# Antibody Fv variants against the YjcQ protein

The binder covered a mixed surface on the YjcQ protein from Bacillota: an exposed loop, neighbouring helices bearing both hydrophobic and charged side chains, and a strand leading into an aspartate-rich stretch.

Target sequence: MAKDDYDVVVFRILVYLYAIFKGKQIFDQHIFLKVISKVEEDYLYRVLEMMQSEGLIEGLQFRKAWGGVVILINDLDDISITSDGIHYLLENSRMKKLKDFLSGQTGAIASLIQLVFTVV

Starting Fv, VH and VL: VH: QVQLVQSGAEVKKPGSSVKVSCKASGYTFTDYSISWVRQAPGQGLEYLGYIGPKYGQTNYNDKFKGRVTITADKSTSTAYMELSSLRSEDTAVYYCARGSPRRPSRPFDVWGQGTMVTVSS VL: DVVMTQSPLSLPVTLGQPASISCRSSQSRFKRLLSLNLYWFQQRPGQSPRRLIYKGSNRDSGVPDRFSGSGSGTDFTLKISRVEAEDVGVYYCMQHVESPYTFGQGTKLEIK

Folding the sequences together gives this model.
Amino acid sequence: MAKDDYDVVVFRILVYLYAIFKGKQIFDQHIFLKVISKVEEDYLYRVLEMMQSEGLIEGLQFRKAWGGVVILINDLDDISITSDGIHYLLENSRMKKLKDFLSGQTGAIASLIQLVFTVV
Amino acid sequence: QVQLVQSGAEVKKPGSSVKVSCKASGYTFTDYSISWVRQAPGQGLEYLGYIGPKYGQTNYNDKFKGRVTITADKSTSTAYMELSSLRSEDTAVYYCARGSPRRPSRPFDVWGQGTMVTVSS
Amino acid sequence: DVVMTQSPLSLPVTLGQPASISCRSSQSRFKRLLSLNLYWFQQRPGQSPRRLIYKGSNRDSGVPDRFSGSGSGTDFTLKISRVEAEDVGVYYCMQHVESPYTFGQGTKLEIK
Repeated sequence: MAKDDYDVVVFRILVYLYAIFKGKQIFDQHIFLKVISKVEEDYLYRVLEMMQSEGLIEGLQFRKAWGGVVILINDLDDISITSDGIHYLLENSRMKKLKDFLSGQTGAIASLIQLVFTVV
Repeated sequence: QVQLVQSGAEVKKPGSSVKVSCKASGYTFTDYSISWVRQAPGQGLEYLGYIGPKYGQTNYNDKFKGRVTITADKSTSTAYMELSSLRSEDTAVYYCARGSPRRPSRPFDVWGQGTMVTVSS
Repeated sequence: DVVMTQSPLSLPVTLGQPASISCRSSQSRFKRLLSLNLYWFQQRPGQSPRRLIYKGSNRDSGVPDRFSGSGSGTDFTLKISRVEAEDVGVYYCMQHVESPYTFGQGTKLEIK
């Protein structure tokens, strides 16, 4: 499973935004970039644009440049998870498999999964 | 009036610790992070880390690994920076500054007056 | 760590003349974020730093319009169209993309 697979990047983004939605963290751009690992900037913007067009996230503003390059014109911290994004994260079978796989790792993503999915 | 007021100058011996305070006023303390930046005599600015007071969220410059601790007291609107195992190269003016991990455009918009910390044997 | 490299480090200027300070980032992966997260600070002698420019080109409140920030990619510039005596001090660029947030070495502006 490659670190830049679309579903892996989507999972990492949604988990982080869900932690913010639950009031566990305040958005921090450098943590966001660390959580999604070493994804290329142009690819990141295409992923975010697709996630927003599918209604998983909201708040970003994009413009298309020459060659179809996606350009973010507002700030990354304008991003919010939607109710559809939350349901997708919690209920989608591929997201559940990624949760189990990534929770067994170390680092920021495993800690974040613990923070978000630990229930009393 | 947004204001950050820091504690007074300190003289310390190598191996000891220092704790500098930064009292915020004129704004909602929990809406903004507090960052710490230092400046050795005749030198440039060096970032130490921040705290987001709302949830106690911190981030530290790995250069200071294990020596710096940043805390906040929401009831007094005061942030603290503690630097342990002091060395002579830690002699600097220490500034607090208002940053915002949630505000897209405004890190370090207000600075404290600075606190001189002198480390000498 | 992202290295911010300023040039020149010392800038003697005649009153009323323009001044230009360059800042280059070692980080190239997030060029567009860097353009949105590049900051300039002024530190007058004996004072705390003061933010001049936020998000690459926006002047803070109370900053004279003779100050302007520009640049893209990894290369950024602070310009002062006409240097005044009050402009003496040290100028720093800073990146706010990746922690640790890092400053340039500083450029000392002096009146000659």

Residues are numbered sequentially along each chain, not by an antibody scheme, and binder residues always carry VH or VL. Every structure here, and every gain, loss or lack of change, was computed rather than measured.

In the starting model, CDR-H2 lay along the target loop from G23 to D28. CDR-L3 sat by target D28, Q29 and H30, while CDR-L1 reached across target L33, E41, D42, Y45 and L76. From CDR-L2, VL K55 formed a salt bridge with target D75. Each variant was built on and compared with the baseline, meaning the best design up to that point.

1. VL E98->Y + VL S99->Y placed adjacent aromatic rings in CDR-L3, where the glutamate had grazed target H30 and the serine had rested against it. Predicted affinity was essentially unchanged, and the starting design remained the baseline. VL Y99 still lay against target H30, VL Y98 found no lasting partner, and VL N37 gained a hydrogen bond to target Q29. The rings apparently added little useful contact.

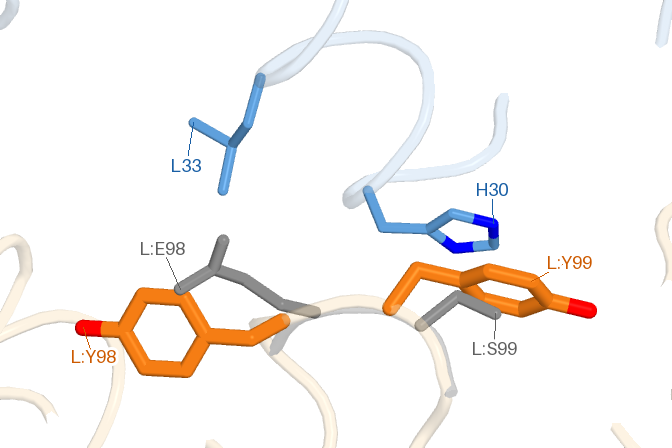
VL E98->Y + VL S99->Y near target H30 and L33, with old side chains in gray, new ones in orange and target residues in blue. These views use one predicted model apiece and draw its polar contacts as dashes; only those that persist from model to model count as bonds in the text.

2. VL N37->D exchanged an amide for a carboxylate at a CDR-L1 position in light contact with target Q29. The variant underperformed badly in silico and was dropped. It could not be placed reliably on the target, so its contacts are unknown. Since the two side chains are nearly the same shape, the likely cost was the new negative charge or the loss of a hydrogen-bond donor.

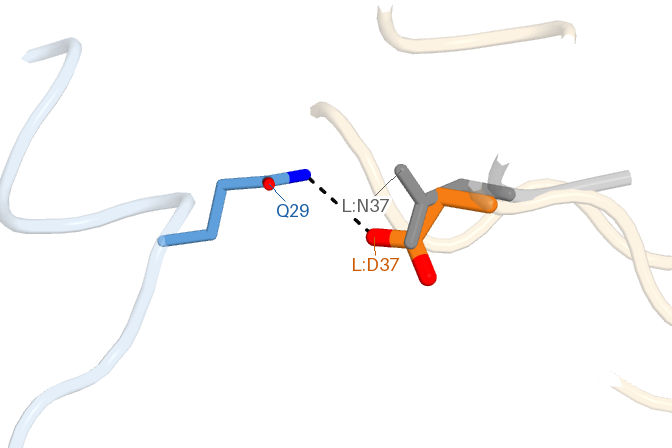
VL N37->D beside target Q29.

3. VH P104->S replaced a CDR-H3 proline that had no persistent contact with the target. The result was level with the baseline in silico, and the proline stayed. The serine only brushed target F27, which suggests that neither side chain contributed much in this setting.

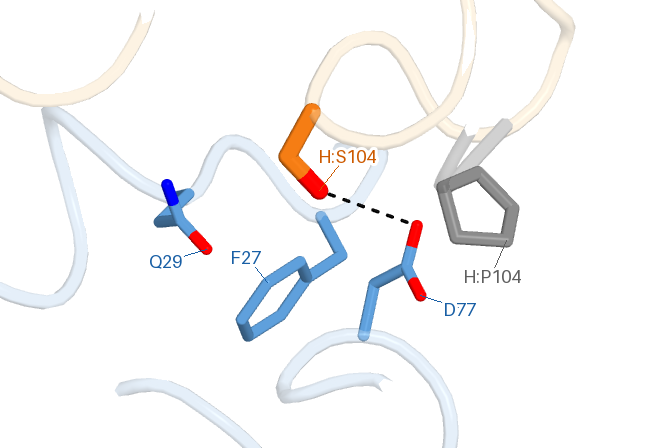
VH P104->S with target F27, Q29 and D77, the old binder superimposed on the new pose.

4. VL V97->N put a polar amide in CDR-L3, where the valine had just reached target Q29, H30 and L33. This replacement was expected to reduce affinity sharply and was not kept. No dependable bound structure emerged. An amide beside the target's leucine may have had to shed water without finding hydrogen bonds in return.

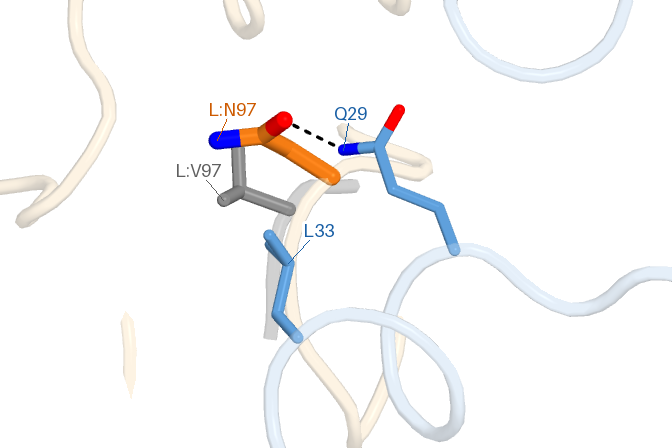
VL V97->N beside target Q29 and L33.

5. VL L33->A shortened a CDR-L1 leucine that nestled against target L33 and L76 while its backbone hydrogen-bonded to target E41. In silico the variant fell far below the baseline, which stood. The modelling did not settle on a binding arrangement. Alanine retains the backbone groups, so the probable cause was the missing hydrophobic bulk, which may also have held the loop in position.

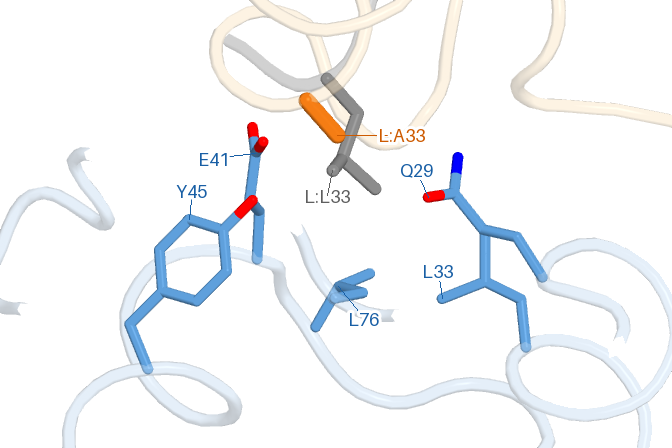
VL L33->A among target Q29, L33, E41, Y45 and L76.

6. VL F30->K + VL L33->A combined the same truncation with a lysine in place of the phenylalanine lying against target L33 and E41. A large reduction in affinity was predicted, and the pair was set aside. Again there was no trustworthy complex to inspect. Losing hydrophobic cover over target L33 is a plausible explanation, but the alanine was already very damaging alone, so the lysine's effect cannot be judged.

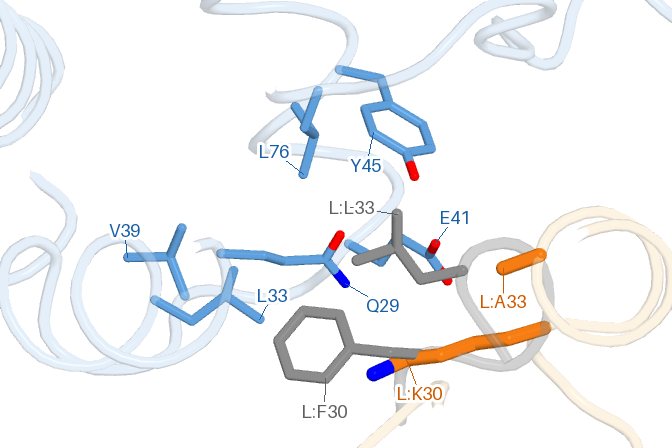
VL F30->K + VL L33->A with target Q29, L33, V39, E41, Y45 and L76.

7. VH Y50->K removed a CDR-H2 tyrosine that both leaned on target D28 and hydrogen-bonded to it. The lysine variant underperformed in silico and was not carried forward. Its position on the target was uncertain. Although lysine can pair with aspartate, a flexible charged chain was probably a poor substitute for a rigid ring presenting a hydroxyl.

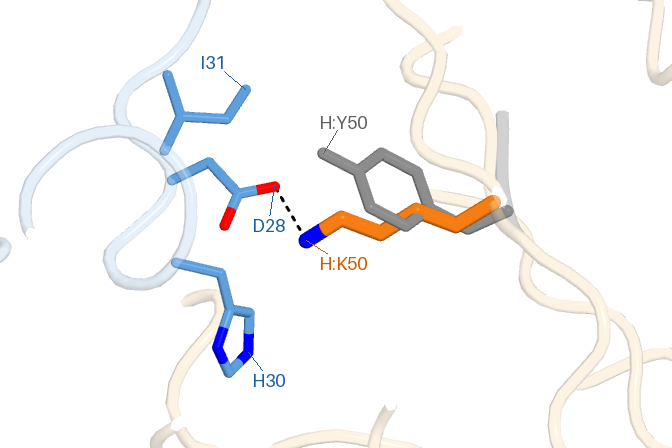
VH Y50->K near target D28, H30 and I31.

8. VL S99->D introduced an acid where the serine had rested against target H30. The computed effect was neutral, leaving the baseline as it was. The aspartate hydrogen-bonded to target H30, formed a salt bridge with target K34 and lay against both. Elsewhere, VH Y50 met target H30, VH N59 met target I31, and the VH S105 backbone bonded to target D77. These added contacts do not explain the flat result, though exposed polar pairs often gain little over contact with water.

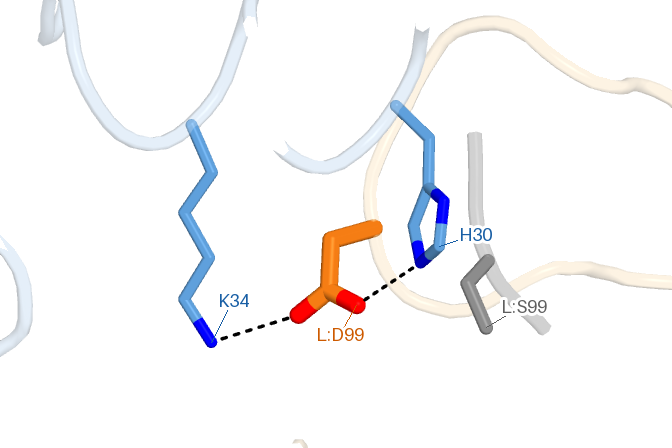
VL S99->D beside target H30 and K34.

9. VL V97->L lengthened the hydrophobic side chain that had only skimmed target Q29, H30 and L33. This variant outperformed the starting design in silico and became the baseline. The leucine now packed against target L33. Nearby, VL L33 reached target Y45, VL R32 formed a salt bridge with target E41, and VL N37 hydrogen-bonded to target Q29. Taken with the asparagine result, this suggests a nonpolar space that valine had left partly empty.

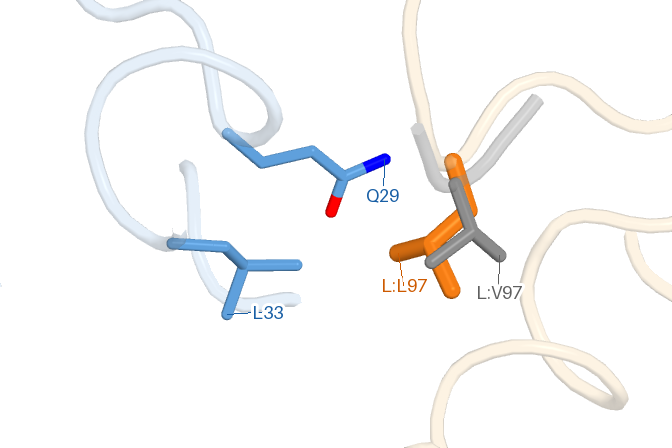
VL V97->L beside target Q29 and L33.

10. VH G52->F added an aromatic ring to CDR-H2, where glycine had made only glancing contact with target I26. The replacement was expected to enhance affinity and joined VL L97 in the baseline. The ring settled onto target I26, and VH Q57 came against target Q25. Covering the isoleucine apparently outweighed several polar losses: the VL R32 salt bridge to target E41, that arginine's hydrogen bond to the target V70 backbone, and the VL H96 backbone bond to target Q29.

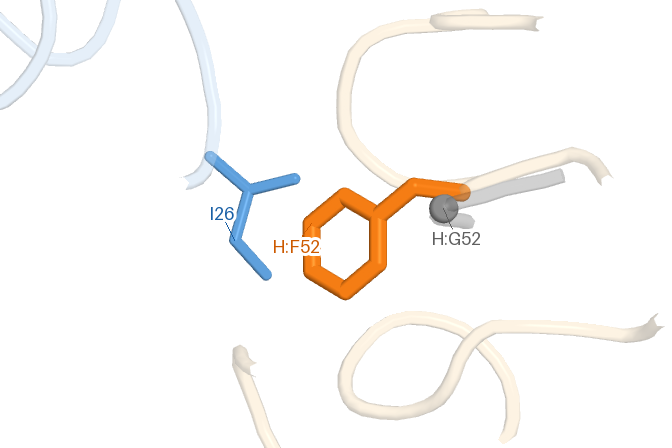
VH G52->F beside target I26.

11. VH F52->W + VH Y55->L altered both the phenylalanine on target I26 and the tyrosine lying along target G23, Q25 and I26. Together they outperformed the baseline in silico, and both were carried forward. The tryptophan stayed on target I26 and added a hydrogen bond to D28, while the leucine covered target Q25 and I26. VH Y50 gained packing and a hydrogen bond with target H30, and VH Q57 shifted its packing from target Q25 to I26. Hydrogen bonds from the VL S99 backbone to target H30 and from VL Y101 to target D28 disappeared. An indole offers both a hydrophobic face and an NH donor, which plausibly suited this site, but neither replacement can be credited alone.

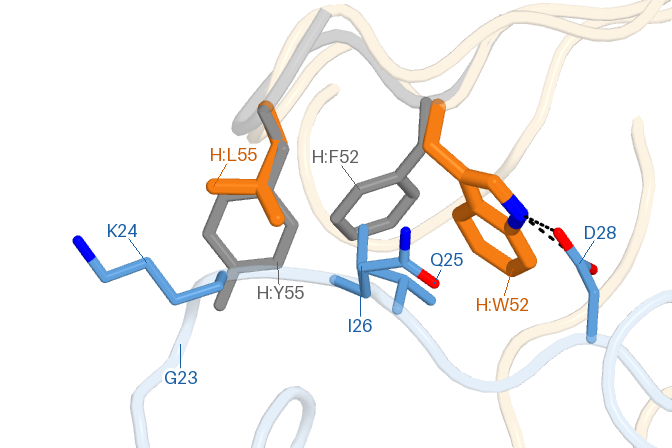
VH F52->W + VH Y55->L along target G23, K24, Q25, I26 and D28.

12. VH L55->Y + VL E98->P restored tyrosine in place of the leucine on target Q25 and I26, and put proline where the glutamate grazed target H30. The pair underperformed by a wide margin in silico, so the baseline held. The tyrosine lay along target G23, Q25 and I26 and bonded to the G23 backbone, while the proline scarcely reached target H30. VH Q57 regained target Q25 and the VL S99 backbone regained its bond to target H30, but VH Y50 lost its hold on that histidine and VH W52 lost its bond to target D28. The tyrosine may have crowded the tryptophan, or the proline may have strained CDR-L3; this variant could not separate the two.

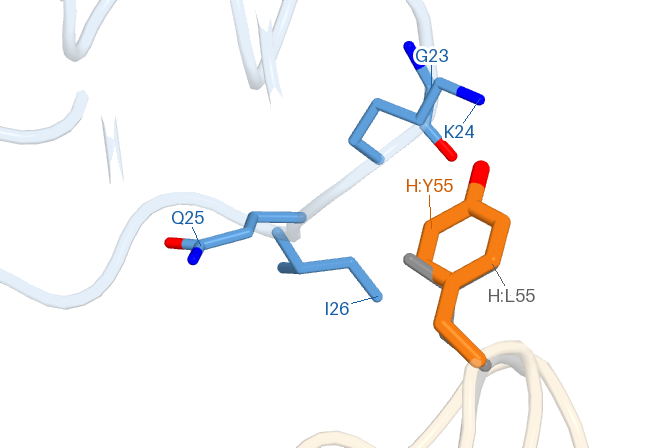
VH L55->Y along target G23, K24, Q25 and I26.

13. VH L55->S + VH P104->R replaced the leucine covering target Q25 and I26, along with the proline, which in this baseline rested on target D75. Affinity was expected to fall, and neither replacement was retained. The serine made only marginal contact with target I26, as did the arginine with target D77. VH Q57 no longer packed against target I26, and VH R102 lost its hydrogen bond to the target D77 backbone. Uncovering the isoleucine seems a likely cost, although the arginine may have contributed.

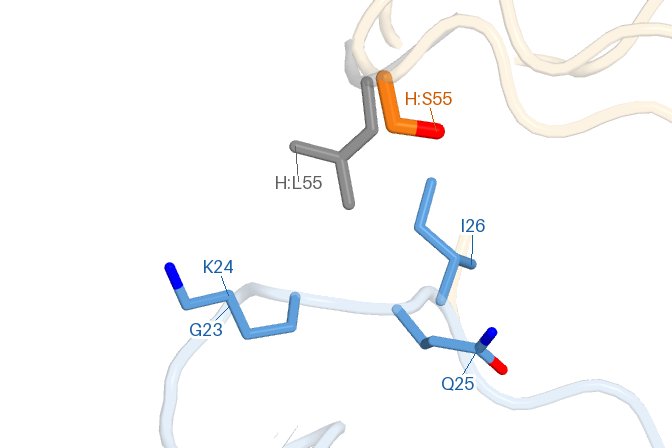
VH L55->S along target G23, K24, Q25 and I26.

14. VH P104->I changed only the proline resting on target D75. The variant performed about as well as the baseline in silico and was not adopted. The isoleucine just brushed target D77, and VH R102 again lost its bond to that residue's backbone. That bond therefore looked dispensable, which points tentatively to the serine as the larger problem in variant 13.

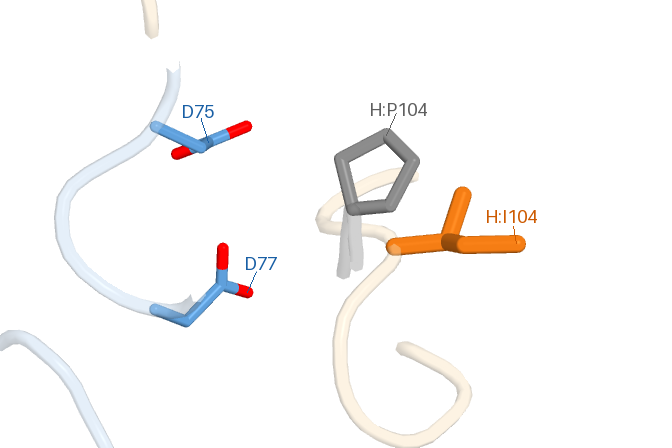
VH P104->I near target D75 and D77.

The best design overall was variant 11, which differed from the start by VH G52->W + VH Y55->L + VL V97->L. It far outperformed the starting Fv in silico, and its interface was predicted with confidence.

Final Fv, VH and VL: VH: QVQLVQSGAEVKKPGSSVKVSCKASGYTFTDYSISWVRQAPGQGLEYLGYIWPKLGQTNYNDKFKGRVTITADKSTSTAYMELSSLRSEDTAVYYCARGSPRRPSRPFDVWGQGTMVTVSS VL: DVVMTQSPLSLPVTLGQPASISCRSSQSRFKRLLSLNLYWFQQRPGQSPRRLIYKGSNRDSGVPDRFSGSGSGTDFTLKISRVEAEDVGVYYCMQHLESPYTFGQGTKLEIK

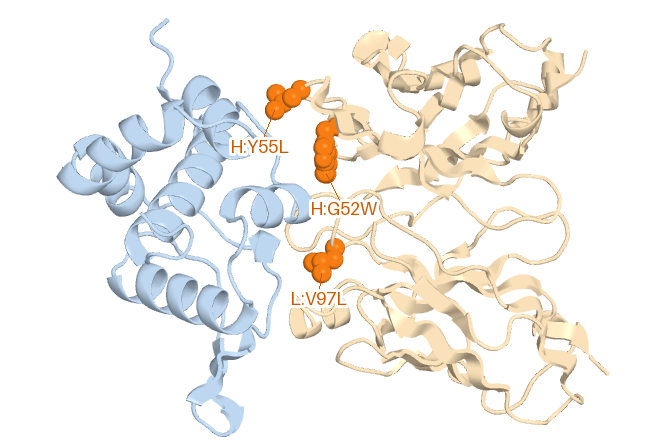
The whole final complex, with the target in pale blue, the binder in pale orange and side chains that differ from the start as orange spheres.

The predictions favored a binder that covered two hydrophobic sites on YjcQ. At target I26, they preferred an aromatic residue at VH 52, with the best result from tryptophan paired with leucine at VH 55, alongside VH Y50 bonding to target D28 and H30. Around target L33, Y45 and L76, they favored leucines at VL 33 and VL 97, with VL F30 adjacent and a neutral amide at VL 37 facing target Q29. The best model also tied CDR-L1 to target E41 and D42, and CDR-H3 arginines to the stretch from target D77 to S80, though these polar links were not tested directly.

The changes to avoid, by the same predictions, were shortening VL L33, making VL 97 polar, and putting an acid at VL 37 or lysine at VH 50. Both pairs that replaced VH L55 also fared poorly. Single replacements at VL 99 and VH 104 made little difference, even when they added contacts. Overall, the predictions favored well-fitted nonpolar side chains over target I26 and L33, bordered by hydrogen-bonding groups.